# A nanobody on the basic face of a DUF6634 family protein

The target is a DUF6634 family protein from the bacterium *Thioclava*; the sequence used may be one domain of it.

Target sequence: MAETRGVFEIVSFEDWIISLSTSTPSIEDLADAPLLQRWCPIKESGVPFVFGQVSGHPHLREGARIRTSPLMNMQPAKGWTRSCNRFYKLGERDDGFLAELRKDGRLAPSAHRLDPFY

The binder is a nanobody, numbered sequentially along the chain shown.

Starting nanobody: QVQLQESGGGLVQAGSSLRLACAATGSLSSLDYAGWYRQAPGKQRGMVAIIASDGSTKYADSVKGRFTISRDNAKNTVYLQMNSLKPEDTATYYCHAGNNYIYDEDDGRGDYWGQGTQVTVSS

The two are predicted to dock like this:
Amino acid sequence: MAETRGVFEIVSFEDWIISLSTSTPSIEDLADAPLLQRWCPIKESGVPFVFGQVSGHPHLREGARIRTSPLMNMQPAKGWTRSCNRFYKLGERDDGFLAELRKDGRLAPSAHRLDPFY
Amino acid sequence: QVQLQESGGGLVQAGSSLRLACAATGSLSSLDYAGWYRQAPGKQRGMVAIIASDGSTKYADSVKGRFTISRDNAKNTVYLQMNSLKPEDTATYYCHAGNNYIYDEDDGRGDYWGQGTQVTVSS
């Protein structure tokens, strides 16, 4: 289930479908929400996040590869997730994308400063 | 640019209360979230409580009803009120705050961790 030190723990989305958050996005919330492509759920230090390539984010460049802030709710069948501060629309899931980027040396050096438990 | 410093830990008896404080340099109000995590010897670091910028909270099941996270933006501080402490709550408690982590950038611009404060609960 969890991988060894230095590798993200990838979890099944079905395990996260029942979130603590009761908030459901309005149509307007989703229309304004950024899109995460090639996303996968991850867990670092016991905290659930989503890794993905983002577009339409008000503060991040197009195509930035991010780990969101901690997840409050995840509804993959409905195509969205809620981090601490916003909704994201979800595109195609890709559980191998993060490992691919590390293998190709495309991650910035500061990515090595992530919690060693992932 | 944010630095976090925890305080308020100590050795207490089971059933006691403690209040942890996490003082920040830089503005906590500019961050998406803050939270408390803990790590006991031989265990992985785990989430205790998170407070989002809009005031929403999330708690670990093991602390629900006993712990309360809050934020005071005027004092630039996040608190964890811990009631009905149990020996199982013994751990180093870390303050954590941040935004998205950006893998493509040198500093990541993601999140910050404090140095930790020890809480020990004796039976």

Every structure and every binding outcome described here was computed, not measured at the bench.

The starting nanobody sat against a surface of strands and loops rich in arginine. Its long CDR3 did most of the work. Tyr103 packed across the target's Phe51, Arg65, Ile66, Arg67, Leu107 and Leu114, while its backbone paired with Arg65 and Ala108. Asp104 formed salt bridges with the target's Arg61 and Arg65, and Asp111 formed one with Arg67. Asn100 reached the backbone of Ser69. At the other side of the site, CDR1 placed Tyr33 on Ser69, Pro70 and Cys84 and Asp32 on Asn85, while CDR2 contributed a salt bridge from Asp54 to Arg82 and put Lys58 on Leu20 and Met72. This design was the first reference.

## Glu105Asp

The mutation shortened an acidic side chain in CDR3, and the mutant was predicted to be a weaker binder than the reference. Glu105 had made no steady contact with the target, and the mutant gave no dependable model of the complex. The charge was unchanged, so the loss of length is the only obvious suspect, but the contacts do not explain the result. The reference stayed as it was.

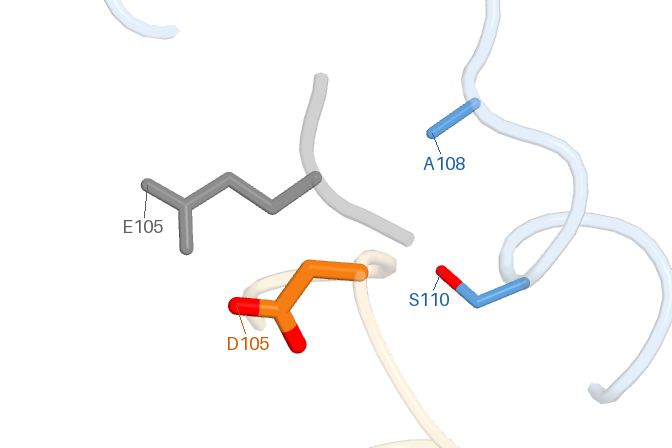
Close-up of Glu105Asp laid onto the earlier pose, with the old side chain gray, the new one orange and the target's Ala108 and Ser110 blue. Dashes in these pictures mark polar contacts in a single prediction; a bond that most other predictions lack is treated as absent in the text.

## Asp54Gly and Asn100Leu

This double mutant, altered in CDR2 and CDR3, was also expected to bind less well than the reference. Asp54 had paired with the target's Arg82, and the side chain of Asn100 had hydrogen-bonded to the backbone of Ser69. Glycine cannot offer the charge, nor leucine the hydrogen bond, which probably hurt. No trustworthy placement of the mutant emerged, and the two mutations cannot be judged separately. The reference was kept.

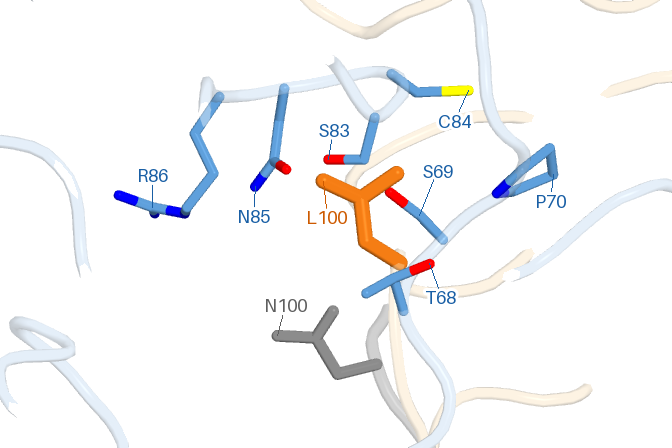
Close-up of Asn100Leu laid onto the earlier pose, with the target's Thr68, Ser69, Pro70, Ser83, Cys84, Asn85 and Arg86.

## Asp111Glu

Lengthening this acid near the end of CDR3 gave a mutant predicted to be a stronger binder than the reference. Asp111 had formed a salt bridge with the target's Arg67. Glu111 kept it and also packed against the arginine, despite lying close to the like-charged Glu44. Elsewhere, Asp32 now packed on Ser69, and Tyr37 and the backbone of Met47 both met Ser45. The longer side chain plausibly covered Arg67 better while keeping its charge. This mutant became the reference.

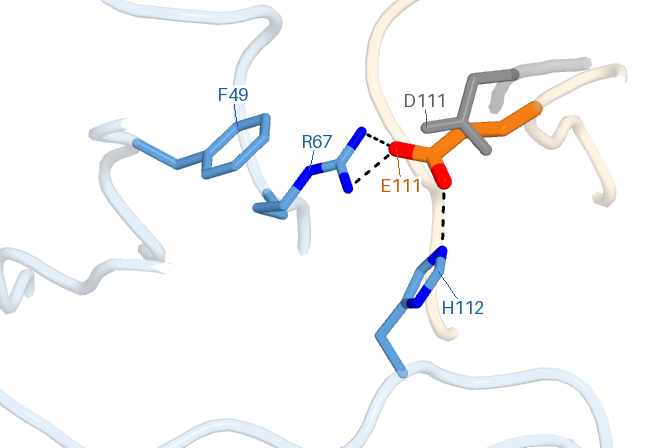
Close-up of Asp111Glu, with the target's Phe49, Arg67 and His112.

## Asp32Asn and Asp54Leu

With one change in CDR1 and one in CDR2, this mutant was expected to be a far weaker binder than the reference. Asp32 had hydrogen-bonded to the target's Asn85 and packed on it and on Ser69; Asp54 had held Arg82 through a salt bridge. The mutations removed both negative charges, an unfavorable trade beside an arginine. The mutant's complex could not be modelled reliably, so their shares of the loss are unknown. The reference did not change.

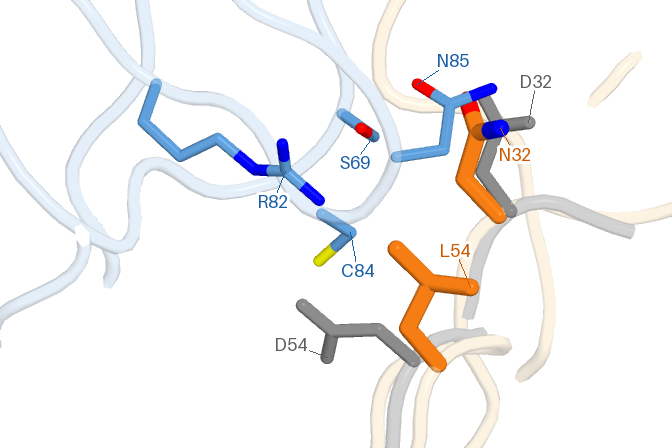
Close-up of Asp32Asn and Asp54Leu laid onto the earlier pose, with the target's Ser69, Arg82, Cys84 and Asn85.

## Asp32Leu and Ser53Val

Here the mutant was predicted to bind about as well as the reference. Leu32 lost the contacts Asp32 had made with the target's Ser69 and Asn85. In compensation, the backbone of residue 53 paired with Cys84, Val53 packed on Asn85, and Asn99 and the backbone of Leu31 hydrogen-bonded to Asn85. Asn100, however, let go of the Ser69 backbone, and Glu111 no longer packed on Arg67. Gains and losses seem to have roughly cancelled. The reference was retained.

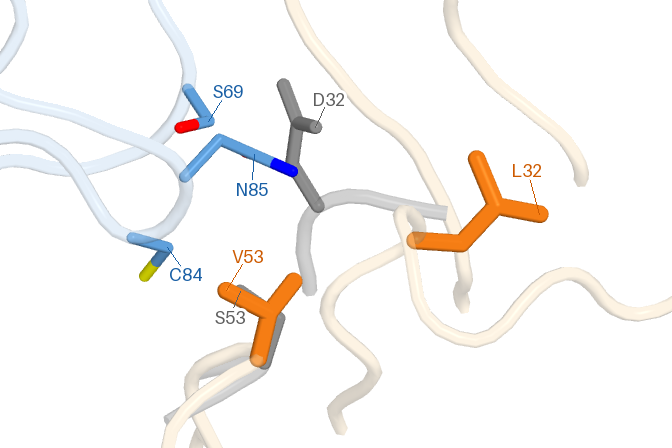
Close-up of Asp32Leu and Ser53Val, with the target's Ser69, Cys84 and Asn85.

## Tyr33Ser

This single mutation in CDR1 produced a mutant expected to be a much weaker binder than the reference. Tyr33 had packed on the target's Ser69, Pro70 and Cys84. Serine is small and has no aromatic ring, so it probably left that patch largely uncovered. The mutant yielded no pose that could be relied on. Because nothing else was altered, the predicted loss belongs to this position. The reference carried on unchanged.

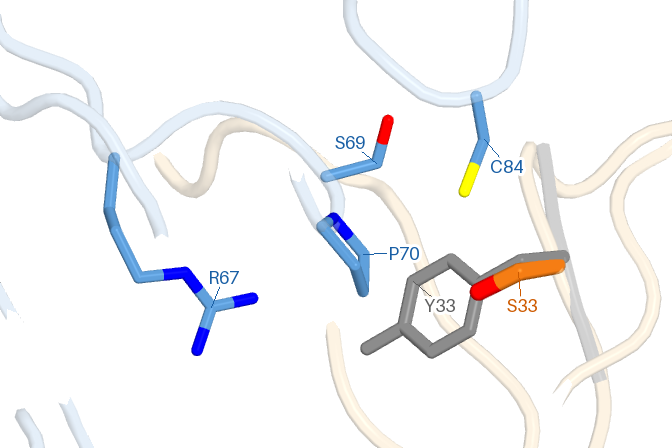
Close-up of Tyr33Ser laid onto the earlier pose, with the target's Arg67, Ser69, Pro70 and Cys84.

## Ile50Val and Asp54Gln

Both changes fell in CDR2, and the mutant was predicted to be a far weaker binder than the reference. Ile50 had packed on the target's Val47 and Pro70, and Asp54 had formed its salt bridge with Arg82. Valine is only slightly smaller than isoleucine, whereas glutamine gives up the negative charge entirely. The latter looks the likelier cause, but the pair was not separated and the model of the mutant was uncertain. The reference stood.

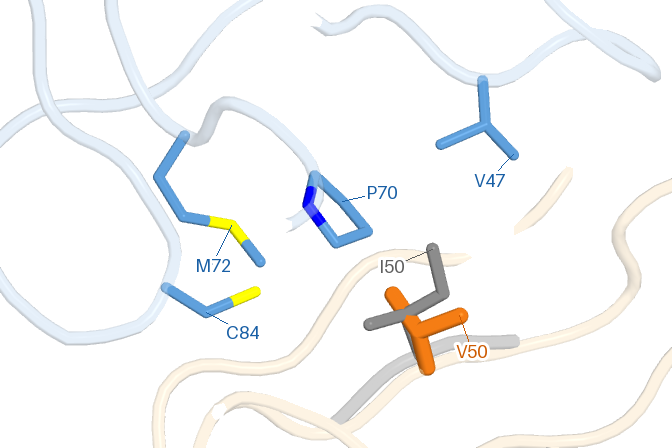
Close-up of Ile50Val laid onto the earlier pose, with the target's Val47, Pro70, Met72 and Cys84.

## Asp54Phe and Asn100Leu

Asn100Leu appeared again, this time beside a bulky aromatic at position 54, and much weaker binding than the reference's was expected. The starting contacts were the same two: Asp54 with the target's Arg82, and Asn100 with the backbone of Ser69. Phenylalanine brings size but no charge to balance the arginine, and leucine no polar group. Their combined absence may explain the drop, though again no firm pose was obtained. The reference remained in place.

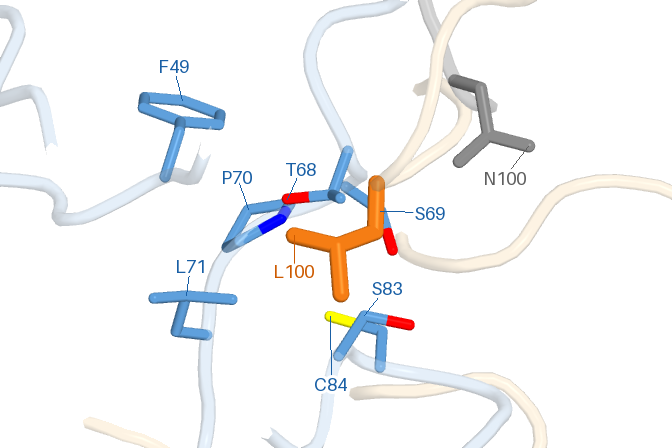
Close-up of Asn100Leu laid onto the earlier pose, with the target's Phe49, Thr68, Ser69, Pro70, Leu71, Ser83 and Cys84.

## Asn100Phe and Tyr103Gln

Two CDR3 mutations together made a mutant predicted to be a far weaker binder than the reference. Asn100 had bonded to the target's Ser69 backbone. Tyr103 had packed on Phe51, Arg65, Ile66, Arg67 and Leu107, with its backbone paired to Arg65. The mutant thus put an aromatic where a polar group had worked and a polar chain where an aromatic had packed, a plausible double mismatch. Its own contacts could not be modelled with confidence. The reference was not replaced.

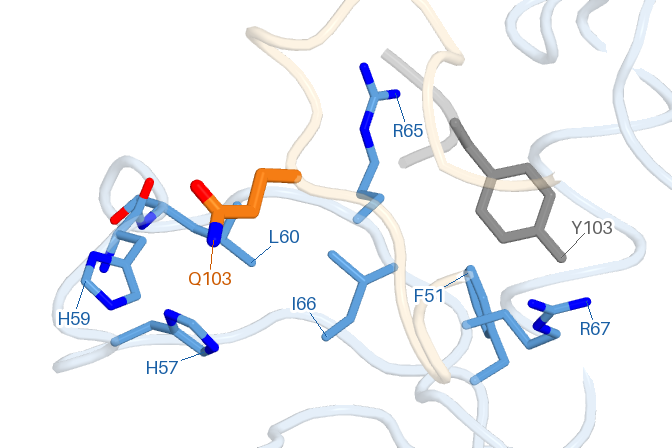
Close-up of Tyr103Gln laid onto the earlier pose, with the target's Phe51, His57, His59, Leu60, Arg65, Ile66 and Arg67.

## Asn99Gln

Adding one carbon to this CDR3 amide gave a mutant expected to be a weaker binder than the reference. Asn99 had only grazed the target's Arg67 and Ser69; Gln99 touched Arg67 just as lightly, while Asp104 gained packing on Arg61. Nothing in these contacts accounts for the predicted loss. The reference continued unaltered.

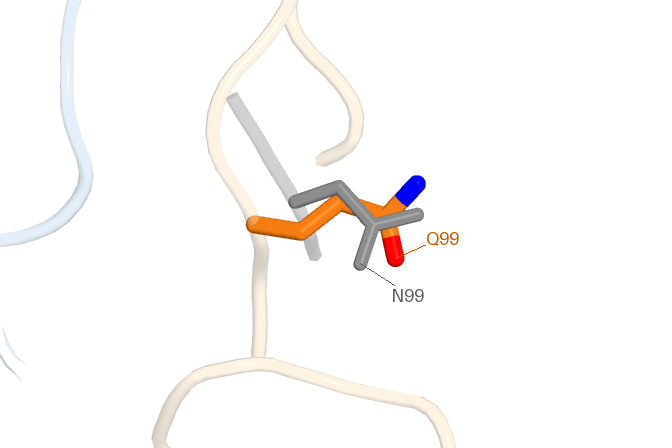
Close-up of Asn99Gln, where no target residue lies close enough to be drawn.

## Tyr103Gly and Asp104Glu

This CDR3 double mutant was predicted to match the reference closely. Gly103 gave up nearly all the packing of Tyr103, keeping only light touches on the target's Arg65, Ile66 and Arg106. Glu104 formed salt bridges with both Arg61 and Arg65, where Asp104 had held Arg65 alone. The binder also shifted: Ile50 and Ala52 packed on Met72, while Asp32 lost Ser69 and Asn85. The longer acid may have offset the missing ring. The reference was kept.

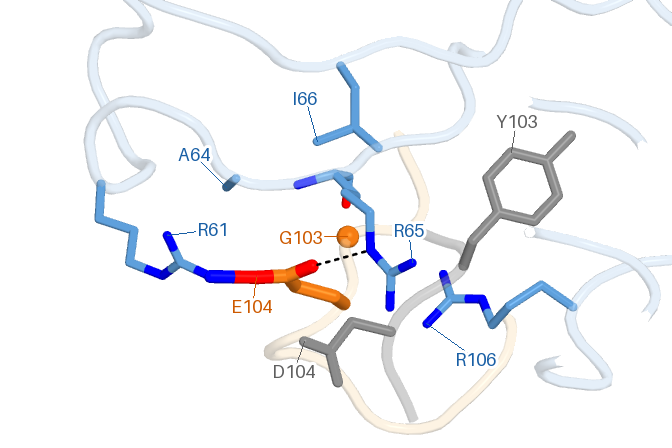
Close-up of Tyr103Gly and Asp104Glu, the old binder laid onto the new pose, with the target's Arg61, Ala64, Arg65, Ile66 and Arg106.

## Asp54Asn and Tyr103His

The mutant was expected to be a far weaker binder than the reference. Asp54 had carried the salt bridge to the target's Arg82, and asparagine, though nearly the same size, is neutral. Tyr103 had packed broadly around Phe51, Arg65 and Ile66; histidine is aromatic but smaller and more polar. Lost charge and reduced packing are both reasonable suspects, and neither was isolated. The mutant had no well-defined modelled pose. The reference held its place.

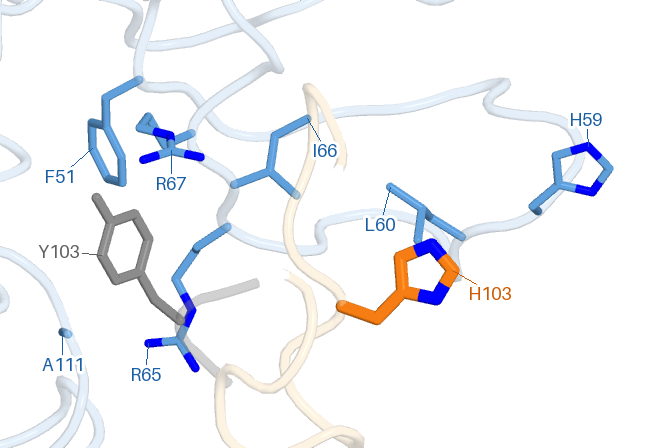
Close-up of Tyr103His laid onto the earlier pose, with the target's Phe51, His59, Leu60, Arg65, Ile66, Arg67 and Ala111.

## Tyr33Phe and Lys58Thr

Weaker binding than the reference's was predicted for this mutant, changed in CDR1 and CDR2. Phe33 preserved all the packing of Tyr33 on the target's Ser69, Pro70 and Cys84. Lys58 had hydrogen-bonded to the backbone of Ser19; the shorter Thr58 packed on Met72 instead. The binder shifted, and Tyr37 and Met47 lost Ser45. Losing the long, polar reach of lysine may have contributed, but the pair leaves this unsettled. The reference was unchanged.

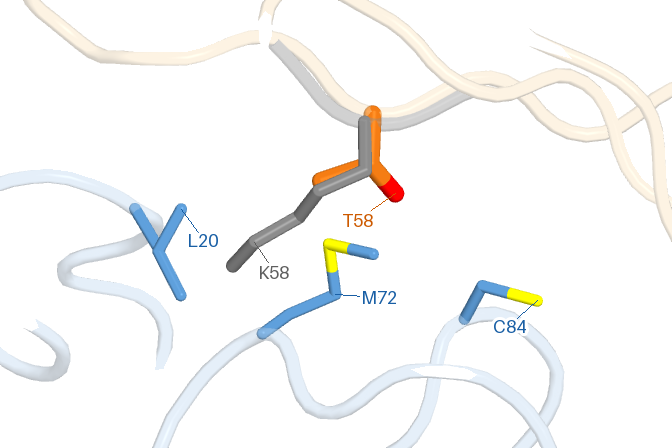
Close-up of Lys58Thr, the old binder laid onto the new pose, with the target's Leu20, Met72 and Cys84.

## Tyr33Gln and Asn100Val

This pairing of a CDR1 and a CDR3 mutation was expected to yield a weaker binder than the reference. Tyr33 had packed on the target's Ser69, Pro70 and Cys84, and Asn100 had bonded to the backbone of Ser69. Glutamine has no ring to lay on that patch, and valine no polar group for the backbone, so each could have cost something. The model did not settle on a credible arrangement. The reference persisted.

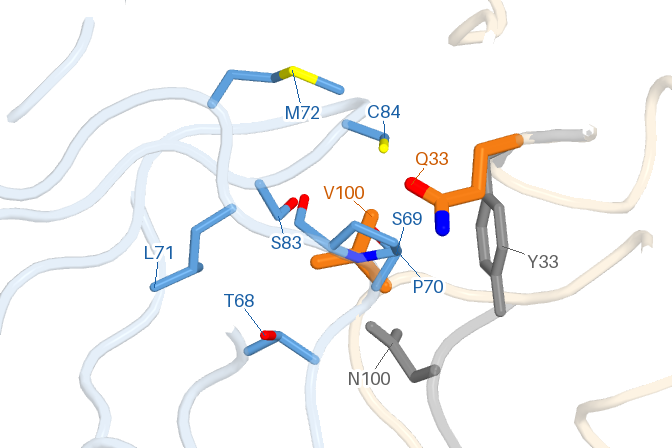
Close-up of Tyr33Gln and Asn100Val laid onto the earlier pose, with the target's Thr68, Ser69, Pro70, Leu71, Met72, Ser83 and Cys84.

## Asn100Asp and Asp104Val

With these two CDR3 mutations, the mutant was predicted to be a far stronger binder than the reference. Asn100 had reached only the target's Ser69 backbone; Asp100 formed a salt bridge with Arg86 and hydrogen bonds to Ser69, Ser83 and Tyr88. Asp104 gave up its salt bridge with Arg65, but Val104 packed on Phe51, Arg65, Ile66 and Leu107, its backbone pairing with Arg65 and Ala108. The binder shifted, and Tyr101 moved from Arg67 to Leu60 and Ile66. A charge near Arg86 and a greasy side chain near Phe51 both suit their surroundings, though their shares are unknown. This mutant became the reference.

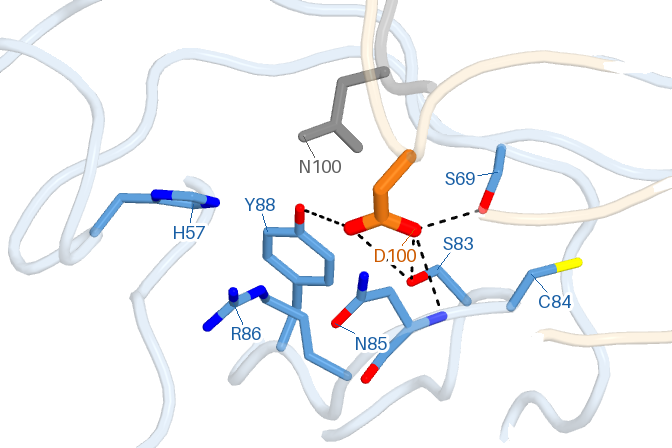
Close-up of Asn100Asp, with the target's His57, Ser69, Ser83, Cys84, Asn85, Arg86 and Tyr88.

## Tyr101Asp and Gly108Asp

Two more acids in CDR3 gave a mutant expected to be a stronger binder than the reference. Tyr101 had packed on the target's His57, Leu60 and Ile66. Asp101 formed a salt bridge with Arg86 and hydrogen bonds to His57, Tyr88 and the backbone of Ser69. Asp108 merely brushed Ser110, where Gly108 had made no steady contact. In the shifted pose, Asp100 lost its backbone pairing with Ser69, but Tyr103 gained the backbone of Arg61. The new charge beside Arg86 probably helped, though the two mutations were never tested apart. This mutant became the reference.

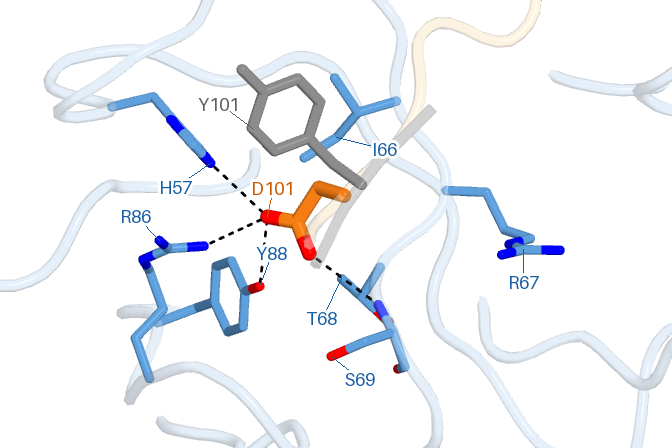
Close-up of Tyr101Asp, with the target's His57, Ile66, Arg67, Thr68, Ser69, Arg86 and Tyr88.

## The final design

The last reference was the best design overall and was predicted to be a far stronger binder than the starting nanobody. It carried Asn100Asp, Tyr101Asp, Asp104Val, Gly108Asp and Asp111Glu.

Final nanobody: QVQLQESGGGLVQAGSSLRLACAATGSLSSLDYAGWYRQAPGKQRGMVAIIASDGSTKYADSVKGRFTISRDNAKNTVYLQMNSLKPEDTATYYCHAGNDDIYVEDDDRGEYWGQGTQVTVSS

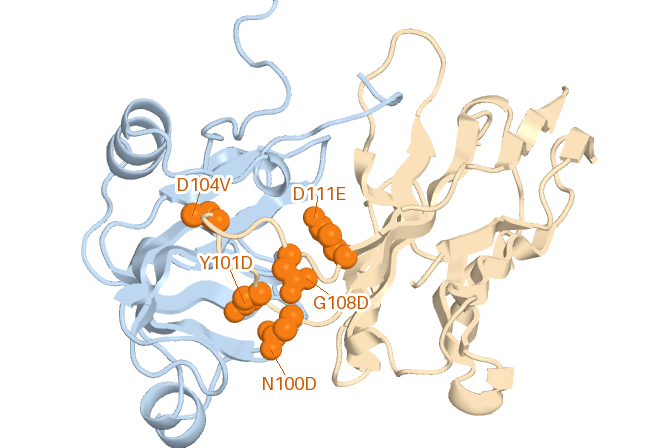
The whole final complex, with the target pale blue, the binder pale orange and the side chains that differ from the start as orange spheres.

## What this target wants from a binder

The predictions favor acids placed against the target's arginines. In the final model, Asp100 and Asp101 share Arg86, Asp54 holds Arg82, Glu105 meets Arg65 and Arg106, and Glu111 holds Arg67. Glutamate at 111 has the clearest support, having been tested alone. Every neutral replacement of Asp54 accompanied a predicted loss, but always alongside another mutation. At position 100, aspartate came with a large predicted gain, while leucine, phenylalanine and valine came with losses, also always in pairs.

Position 33 appears to need an aromatic ring over Ser69, Pro70 and Cys84: serine alone was predicted to be very costly. Phenylalanine kept the packing, but its mutant still fell short, with Lys58 changed too. Position 104 seems to suit a compact hydrophobic chain near Phe51, Ile66 and Leu107, although valine was tried only with Asn100Asp.

Other positions call for caution. Tyr103 is best left alone, yet glycine there was tolerated when glutamate stood at 104. Asp32 looks replaceable in at least one context. Glu105 and Asn99 disfavored even small changes in length, for reasons the contacts do not reveal. Above all, the predictions advise against trading acids for neutral side chains beside arginines, or the aromatic at 33 for a small or polar one.